Editing a nanobody against an Hpt domain protein

Our target is an Hpt domain protein from Candidatus Accumulibacter: MDSIDSDADATPTFDPSIVQSLPMVADGSNPEFADRVLDMFTRNATTLLAAIDSAMQQGDAKALQRSAHTLKSSSATVGAMALSEKARDLEMRLRAGELPGTDWPQALRGAYDDFASALTRHRAAAEVAKAT

Our binder starts as this nanobody: QVQLVESGGGLVQAGGTLKLSCAASGSTDNIALMAWYRQAPGKQRELVASIYEGVLTYYADSVKGRFTISKDNAENTLYLRMNSLKPEDTAVYYCKARVLRPGGPTDYWGQGTQVTVSS

Structure prediction before any mutation:
Amino acid sequence: MDSIDSDADATPTFDPSIVQSLPMVADGSNPEFADRVLDMFTRNATTLLAAIDSAMQQGDAKALQRSAHTLKSSSATVGAMALSEKARDLEMRLRAGELPGTDWPQALRGAYDDFASALTRHRAAAEVAKAT
Amino acid sequence: QVQLVESGGGLVQAGGTLKLSCAASGSTDNIALMAWYRQAPGKQRELVASIYEGVLTYYADSVKGRFTISKDNAENTLYLRMNSLKPEDTAVYYCKARVLRPGGPTDYWGQGTQVTVSS
Repeated sequence: MDSIDSDADATPTFDPSIVQSLPMVADGSNPEFADRVLDMFTRNATTLLAAIDSAMQQGDAKALQRSAHTLKSSSATVGAMALSEKARDLEMRLRAGELPGTDWPQALRGAYDDFASALTRHRAAAEVAKAT
Repeated sequence: QVQLVESGGGLVQAGGTLKLSCAASGSTDNIALMAWYRQAPGKQRELVASIYEGVLTYYADSVKGRFTISKDNAENTLYLRMNSLKPEDTAVYYCKARVLRPGGPTDYWGQGTQVTVSS
């Protein structure tokens, strides 16, 4: 009924406070470093998603597990927490010996797209604030 | 859960070089950022240099071009090569590691190593 009082997902799509807490960002000496980190993540994540697609097609469980592990860690470091949790779920299932369904590459890509949309909205809001 | 031990400090004449080390041990797999800070007597602790994911570096303007931060991933050791040292670089140098854990990031600090630059 009243979802207004619950204004936070337990696992956010994008938590910008993570990159904003970087020391050179937080103290104002280099706020652009946050965008450098986010841009690096975006490039690396698209490479990892392609690697996951390839590992699934080749049946390479070790490569799949390595890519899921890396995506989990790098997503968390930039505040892409929902994507990080999805990658963690895949990693945990692979460690348990489960064969992932063929829908996992699309599920991860969907979570990444959600993050990318949230980042775009965040950057658009920041540009409006600068113009005022 | 992460222990940081600095070494390599000492007394050096102006224009000299020192290399600081910070050995990280414990649960080091999730270290996202490592940094060097310094604190001179009567001053606040200030960021000197940092390295994010072992790749992206940042340097304070006062040390840019003279100091180089690097990380040896195999040894889990952070370095600061300090060239062209000045008396103004005299301080206790601290290593920091930011670790991502369930529930959010946590910062760990070393105990510091003294660098003294004489004129």

The site is mostly helical. On the target, F33, V37 and M40 form a hydrophobic patch with R36 alongside, and the nanobody's second binding loop, CDR2, lies against it. The target's stretch from I18 to M24 meets both loop and framework residues, while its T77 is approached by all three CDRs. Residues are numbered sequentially along each chain, without an antibody numbering scheme.

Every structure and outcome we discuss is a computed prediction about the interface, and none is measured. Each trial edits the running best and is compared with it.

Trial 1. We begin with L56→W in CDR2, where leucine rests against the target's F33, R36, V37 and M40. The edit is predicted to diminish binding sharply. Tryptophan reaches target M24 but leaves R36, and the nanobody shifts, separating its Y52 from target F33. The large ring probably cannot fit without displacing its neighbours.

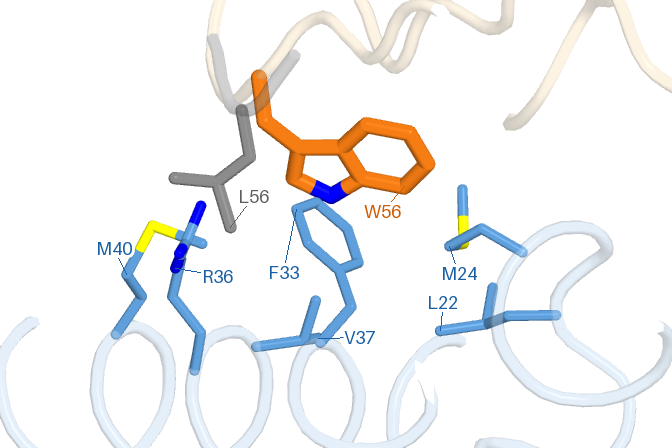
L56→W, with the old side chain in gray, the new one in orange, and target residues L22, M24, F33, R36, V37 and M40 in blue. Each close-up shows one of several predicted models, with close polar atoms joined by dashes; the text counts only contacts that most of the models share.

Trial 2. Take the same leucine on the same hydrophobic patch, and try L56→Y. This too is predicted to diminish binding greatly. The model finds no reliable placement for the nanobody, so we have no contacts to read. A rigid ring with a polar tip may suit this spot less well than leucine.

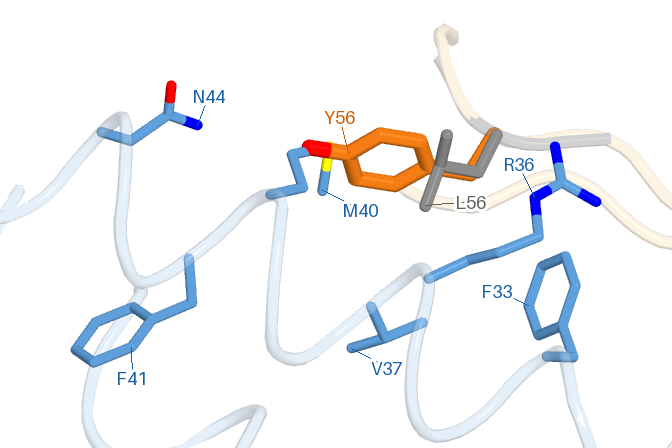
L56→Y, overlaid on the earlier design's pose, with target F33, R36, V37, M40, F41 and N44.

Trial 3. One position along, T57→Y replaces a threonine that only grazes the target's F33 and R36. Predicted binding is much diminished. Tyrosine hardly engages them either, while the pose moves and binder L56 loses target R36. The added bulk seems to disturb the fit and offer nothing in return.

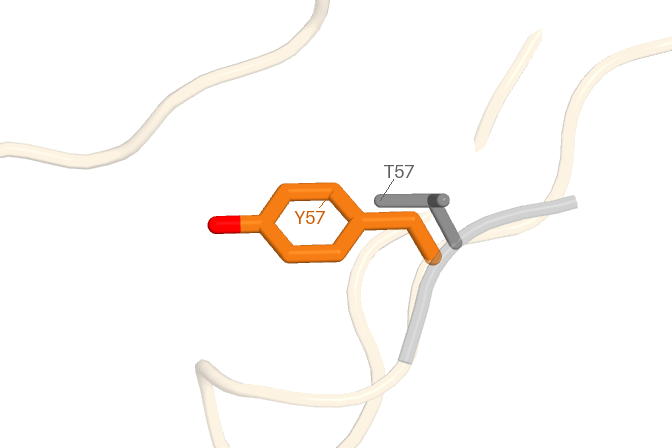
T57→Y, with no target residue near enough to be drawn.

Trial 4. Now two CDR2 edits together, Y52→F and L56→F. Both old residues lie on the hydrophobic patch, and Y52 also hydrogen-bonds to target T77, including its backbone. The pair is predicted to diminish binding severely, and no dependable pose emerges. Given the earlier rings at position 56, we might suspect that edit, but this trial cannot separate the two.

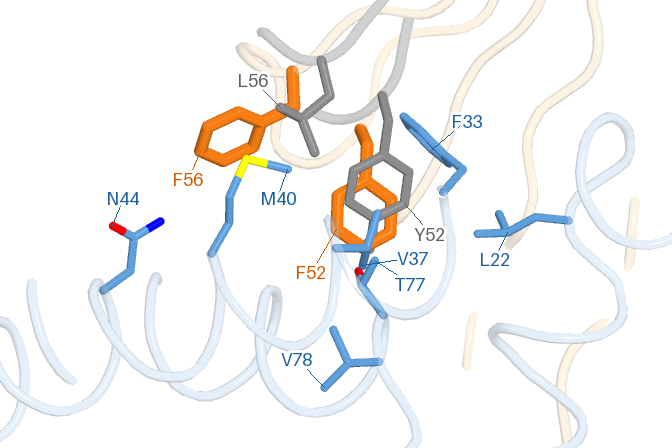
Y52→F and L56→F, with target L22, F33, V37, M40, N44, T77 and V78.

Trial 5. Over in CDR3, L100→I changes a leucine that touches the target's A76 and T77. The edit is predicted to boost binding, and it enters the running best. Isoleucine keeps both contacts and adds target I18, while the binder's N30 gains a hydrogen bond to target S73. Branching closer to the backbone may fit this surface better while preserving its hydrophobic cover.

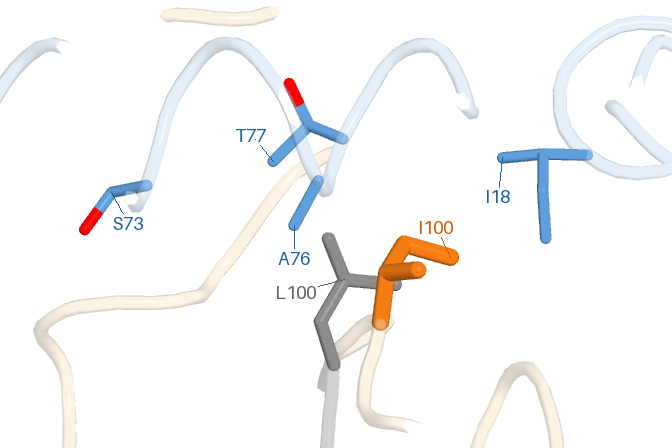
L100→I, with target I18, S73, A76 and T77.

Trial 6. With I100 in place, we try A32→N in CDR1 and Y52→F. The alanine touches target T77; the tyrosine hydrogen-bonds to it and lies against target L22, F33, V37 and M40. Together they boost predicted binding, so both are carried forward. Asparagine now bonds to the backbone of T77, and phenylalanine keeps the hydrophobic contacts while settling against target T77 and V78. Perhaps one residue takes over the polar role the other gives up, though neither can be credited alone.

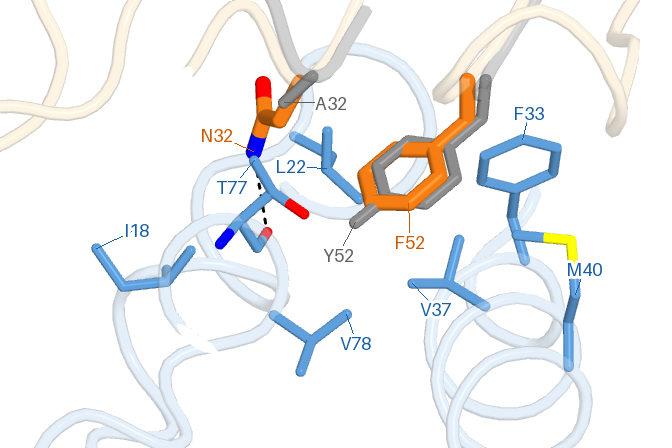
A32→N and Y52→F, with target I18, L22, F33, V37, M40, T77 and V78.

Trial 7. Next come Y58→D in CDR2 and R98→P in CDR3. The tyrosine covers the target's M24, N30 and F33 and hydrogen-bonds to its S29. The arginine touches target L22 and bonds to S21 and the backbone of I18. The combination is predicted to diminish binding heavily. Aspartate does form a salt bridge with target R36 and a hydrogen bond to target N30, but proline merely brushes P23. The new polar contacts apparently cannot make up for losing the ring and the arginine.

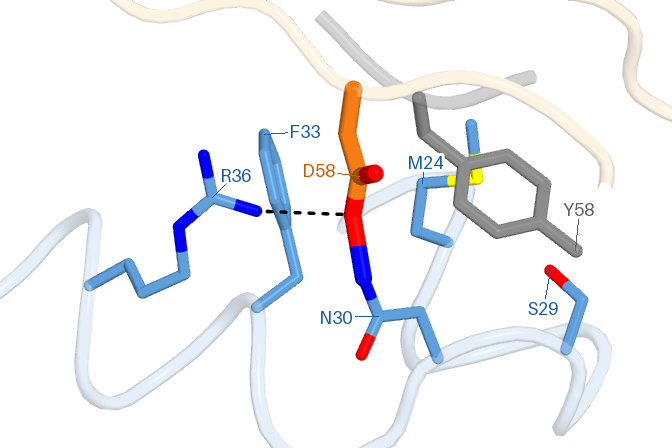
Y58→D, with target M24, S29, N30, F33 and R36.

Trial 8. What about Y58→W alone? Again we replace the ring that covers target M24, N30 and F33 and bonds to S29. Predicted binding is essentially unchanged, and the running best keeps its tyrosine. Tryptophan covers the same residues without the hydrogen bond, and binder L47 picks up target P23. That suggests the bond is dispensable when a broad ring supplies the packing.

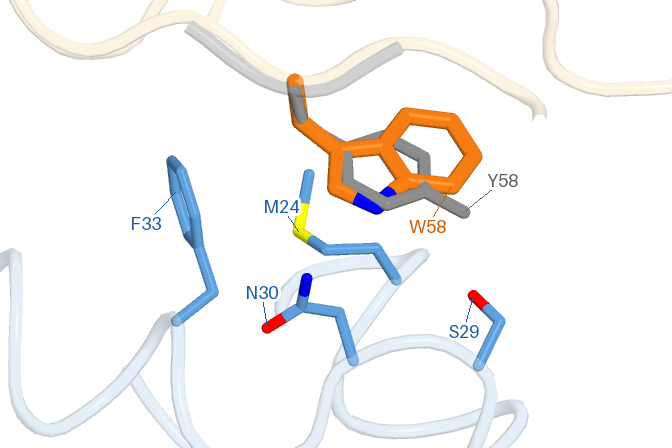
Y58→W, with target M24, S29, N30 and F33.

Trial 9. Here V55→L in CDR2 accompanies R98→T. The valine touches target M40, and the arginine holds target I18, S21 and L22. These edits are predicted to diminish binding by a wide margin. Leucine still touches M40, but threonine makes no lasting contact, and binder L33 loses target L22 and M24. The shorter reach at 98 is the likelier cause, although it is not isolated here.

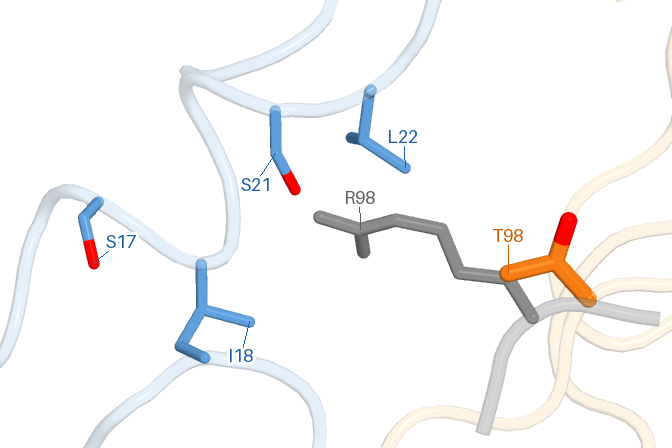
R98→T, with target S17, I18, S21 and L22.

Trial 10. Now we combine N32→Y with Y58→W. The asparagine touches target T77 and bonds to its backbone; Y58 meets target M24, S29, N30 and F33. This pair is predicted to boost binding, and both edits join the running best. Y32 rests on T77 without the hydrogen bond, and W58 sits as it did in trial 8. Elsewhere, binder R98 regains a bond to the backbone of target S21, and I100 regains target A76, though F52 leaves T77 and V78. Since tryptophan alone made little difference, we can infer that Y32 matters, by itself or in concert with W58.

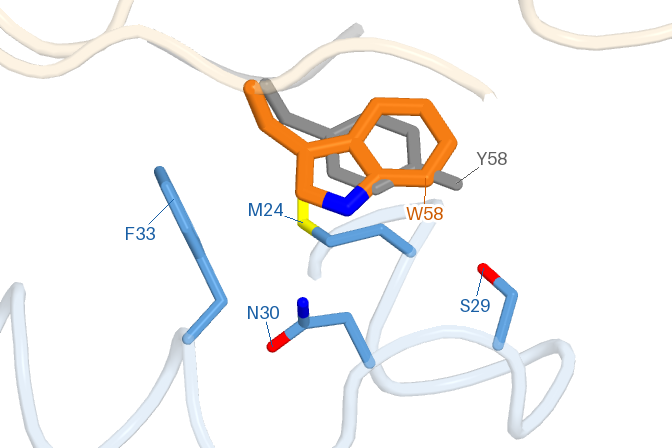
Y58→W, shown beside target M24, S29, N30 and F33.

Trial 11. Back in CDR3, we try R98→Y and I100→N. Arginine now bonds to target S21 and its backbone, while isoleucine lies on target A76 and T77. The prediction is strongly diminished binding. Tyrosine meets target P23 instead, asparagine bonds to the backbone of A76, and binder P105 loses target I18. The chemistry looks reversed: packing where there were hydrogen bonds, and a hydrogen bond where there was packing.

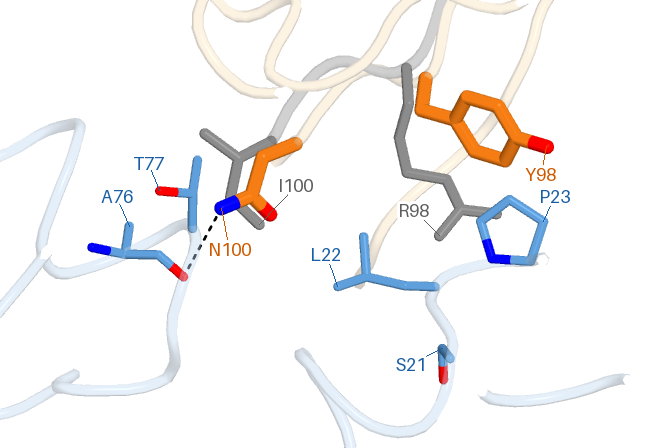
R98→Y and I100→N, with target S21, L22, P23, A76 and T77.

Trial 12. The single edit R98→L replaces that same arginine, the partner of target S21. It is predicted to diminish binding steeply. Leucine only skims S21, and the binder's F52, I100 and P105 lose target L22, A76 and I18, respectively. Here position 98 is isolated, and we can infer that arginine's long reach and hydrogen-bonding tip help seat the surrounding interface.

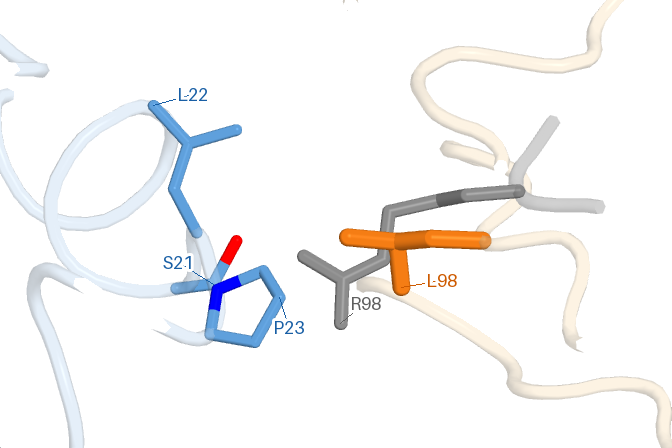
R98→L, with target S21, L22 and P23.

Trial 13. Consider Y32→E with F52→I. The tyrosine sits on target T77, and the phenylalanine spans target L22, F33, V37 and M40. Binding is predicted to be greatly diminished. Glutamate still touches T77, but isoleucine reaches only L22 and F33, and binder V55 comes away from M40. Uncovering part of the hydrophobic patch is a plausible cause, and the new charge may contribute.

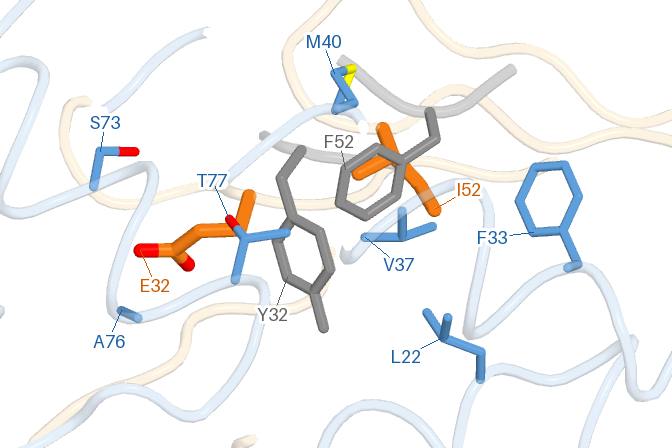
Y32→E and F52→I, with target L22, F33, V37, M40, S73, A76 and T77.

Trial 14. The edits F52→M and W58→Q replace the ring on the hydrophobic patch and the ring over target M24, N30 and F33. They are predicted to diminish binding drastically. Methionine misses target M40, as binder V55 now does too. Glutamine keeps M24 and F33 and bonds to target N30 and the backbone of P23. Flexible chains seem a poor substitute for this pair of rings, even with added hydrogen bonds.

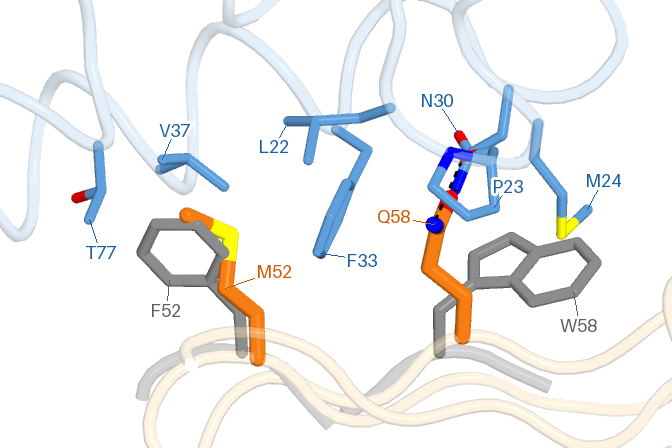
F52→M and W58→Q, with target L22, P23, M24, N30, F33, V37 and T77.

Trial 15. We turn to F52→R and T57→Y. Phenylalanine covers target L22 and the hydrophobic patch, and the threonine's backbone now hydrogen-bonds to target R36. Predicted binding diminishes sharply, and the pose is too uncertain to interpret. A charge on that patch is probably costly, but T57→Y was unfavorable by itself earlier, so either could be responsible.

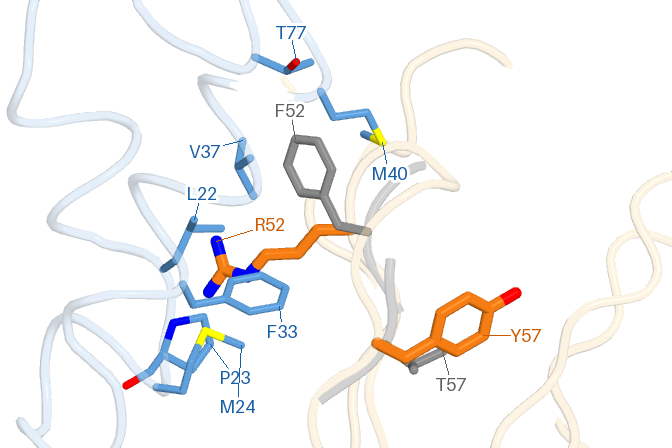
F52→R and T57→Y, overlaid on the earlier design's pose, with target L22, P23, M24, F33, V37, M40 and T77.

Trial 16. Now take L56→I with R98→G. The leucine lies on target F33, R36, V37 and M40, and the arginine bonds to target S21. The pair is predicted to diminish binding greatly. Isoleucine keeps all of leucine's partners, whereas glycine has no stable hold on the target. That points toward the missing arginine, though it does not show that isoleucine is harmless.

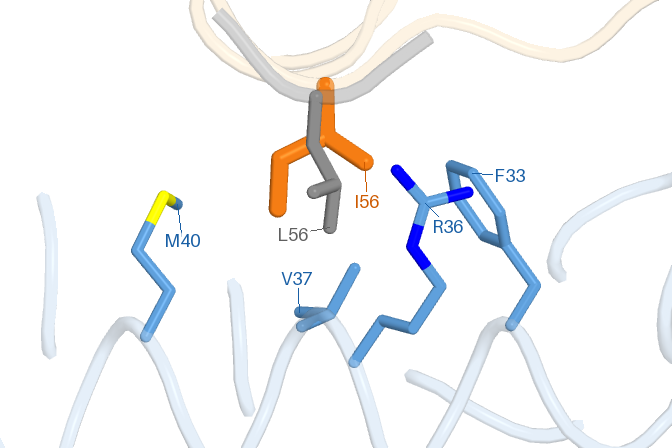
L56→I, with target F33, R36, V37 and M40.

So the best design overall is the one from trial 10: QVQLVESGGGLVQAGGTLKLSCAASGSTDNIYLMAWYRQAPGKQRELVASIFEGVLTWYADSVKGRFTISKDNAENTLYLRMNSLKPEDTAVYYCKARVIRPGGPTDYWGQGTQVTVSS

Relative to the start, it carries A32→Y, Y52→F, Y58→W and L100→I. Together these are predicted to boost binding greatly, and the interface is modelled with confidence.

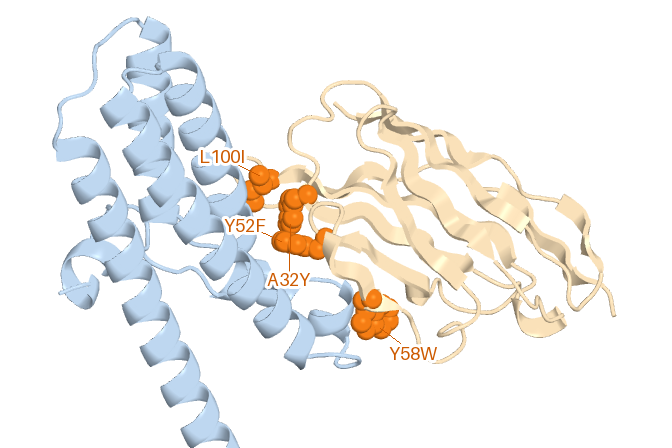
The whole final complex, with the target in pale blue, the binder in pale orange, and side chains that differ from the start as orange spheres.

What, then, does this target want from a binder? The predictions favor a closely fitted hydrophobic CDR2: phenylalanine at 52 and leucine at 56 over the target's F33, V37 and M40, with an aromatic ring at 58 over its M24, N30 and F33. Around target T77 they favor tyrosine at 32 and isoleucine at 100, with binder E53 supplying a hydrogen bond. At 98 they favor arginine, which reaches target S21; every variant that replaces it fares far worse. The binder's L33, L47 and P105 add packing along the target's I18 to M24 stretch, though no trial tests them.

The predictions argue against large rings at 56 and 57. They also disfavor the designs with a non-aromatic residue at 52, or a smaller polar one at 58 or 100, although that evidence comes only from paired edits. Above all, they favor keeping the hydrophobic patch covered and the arginine in place, since no new hydrogen bond or salt bridge in these trials makes up for giving those away.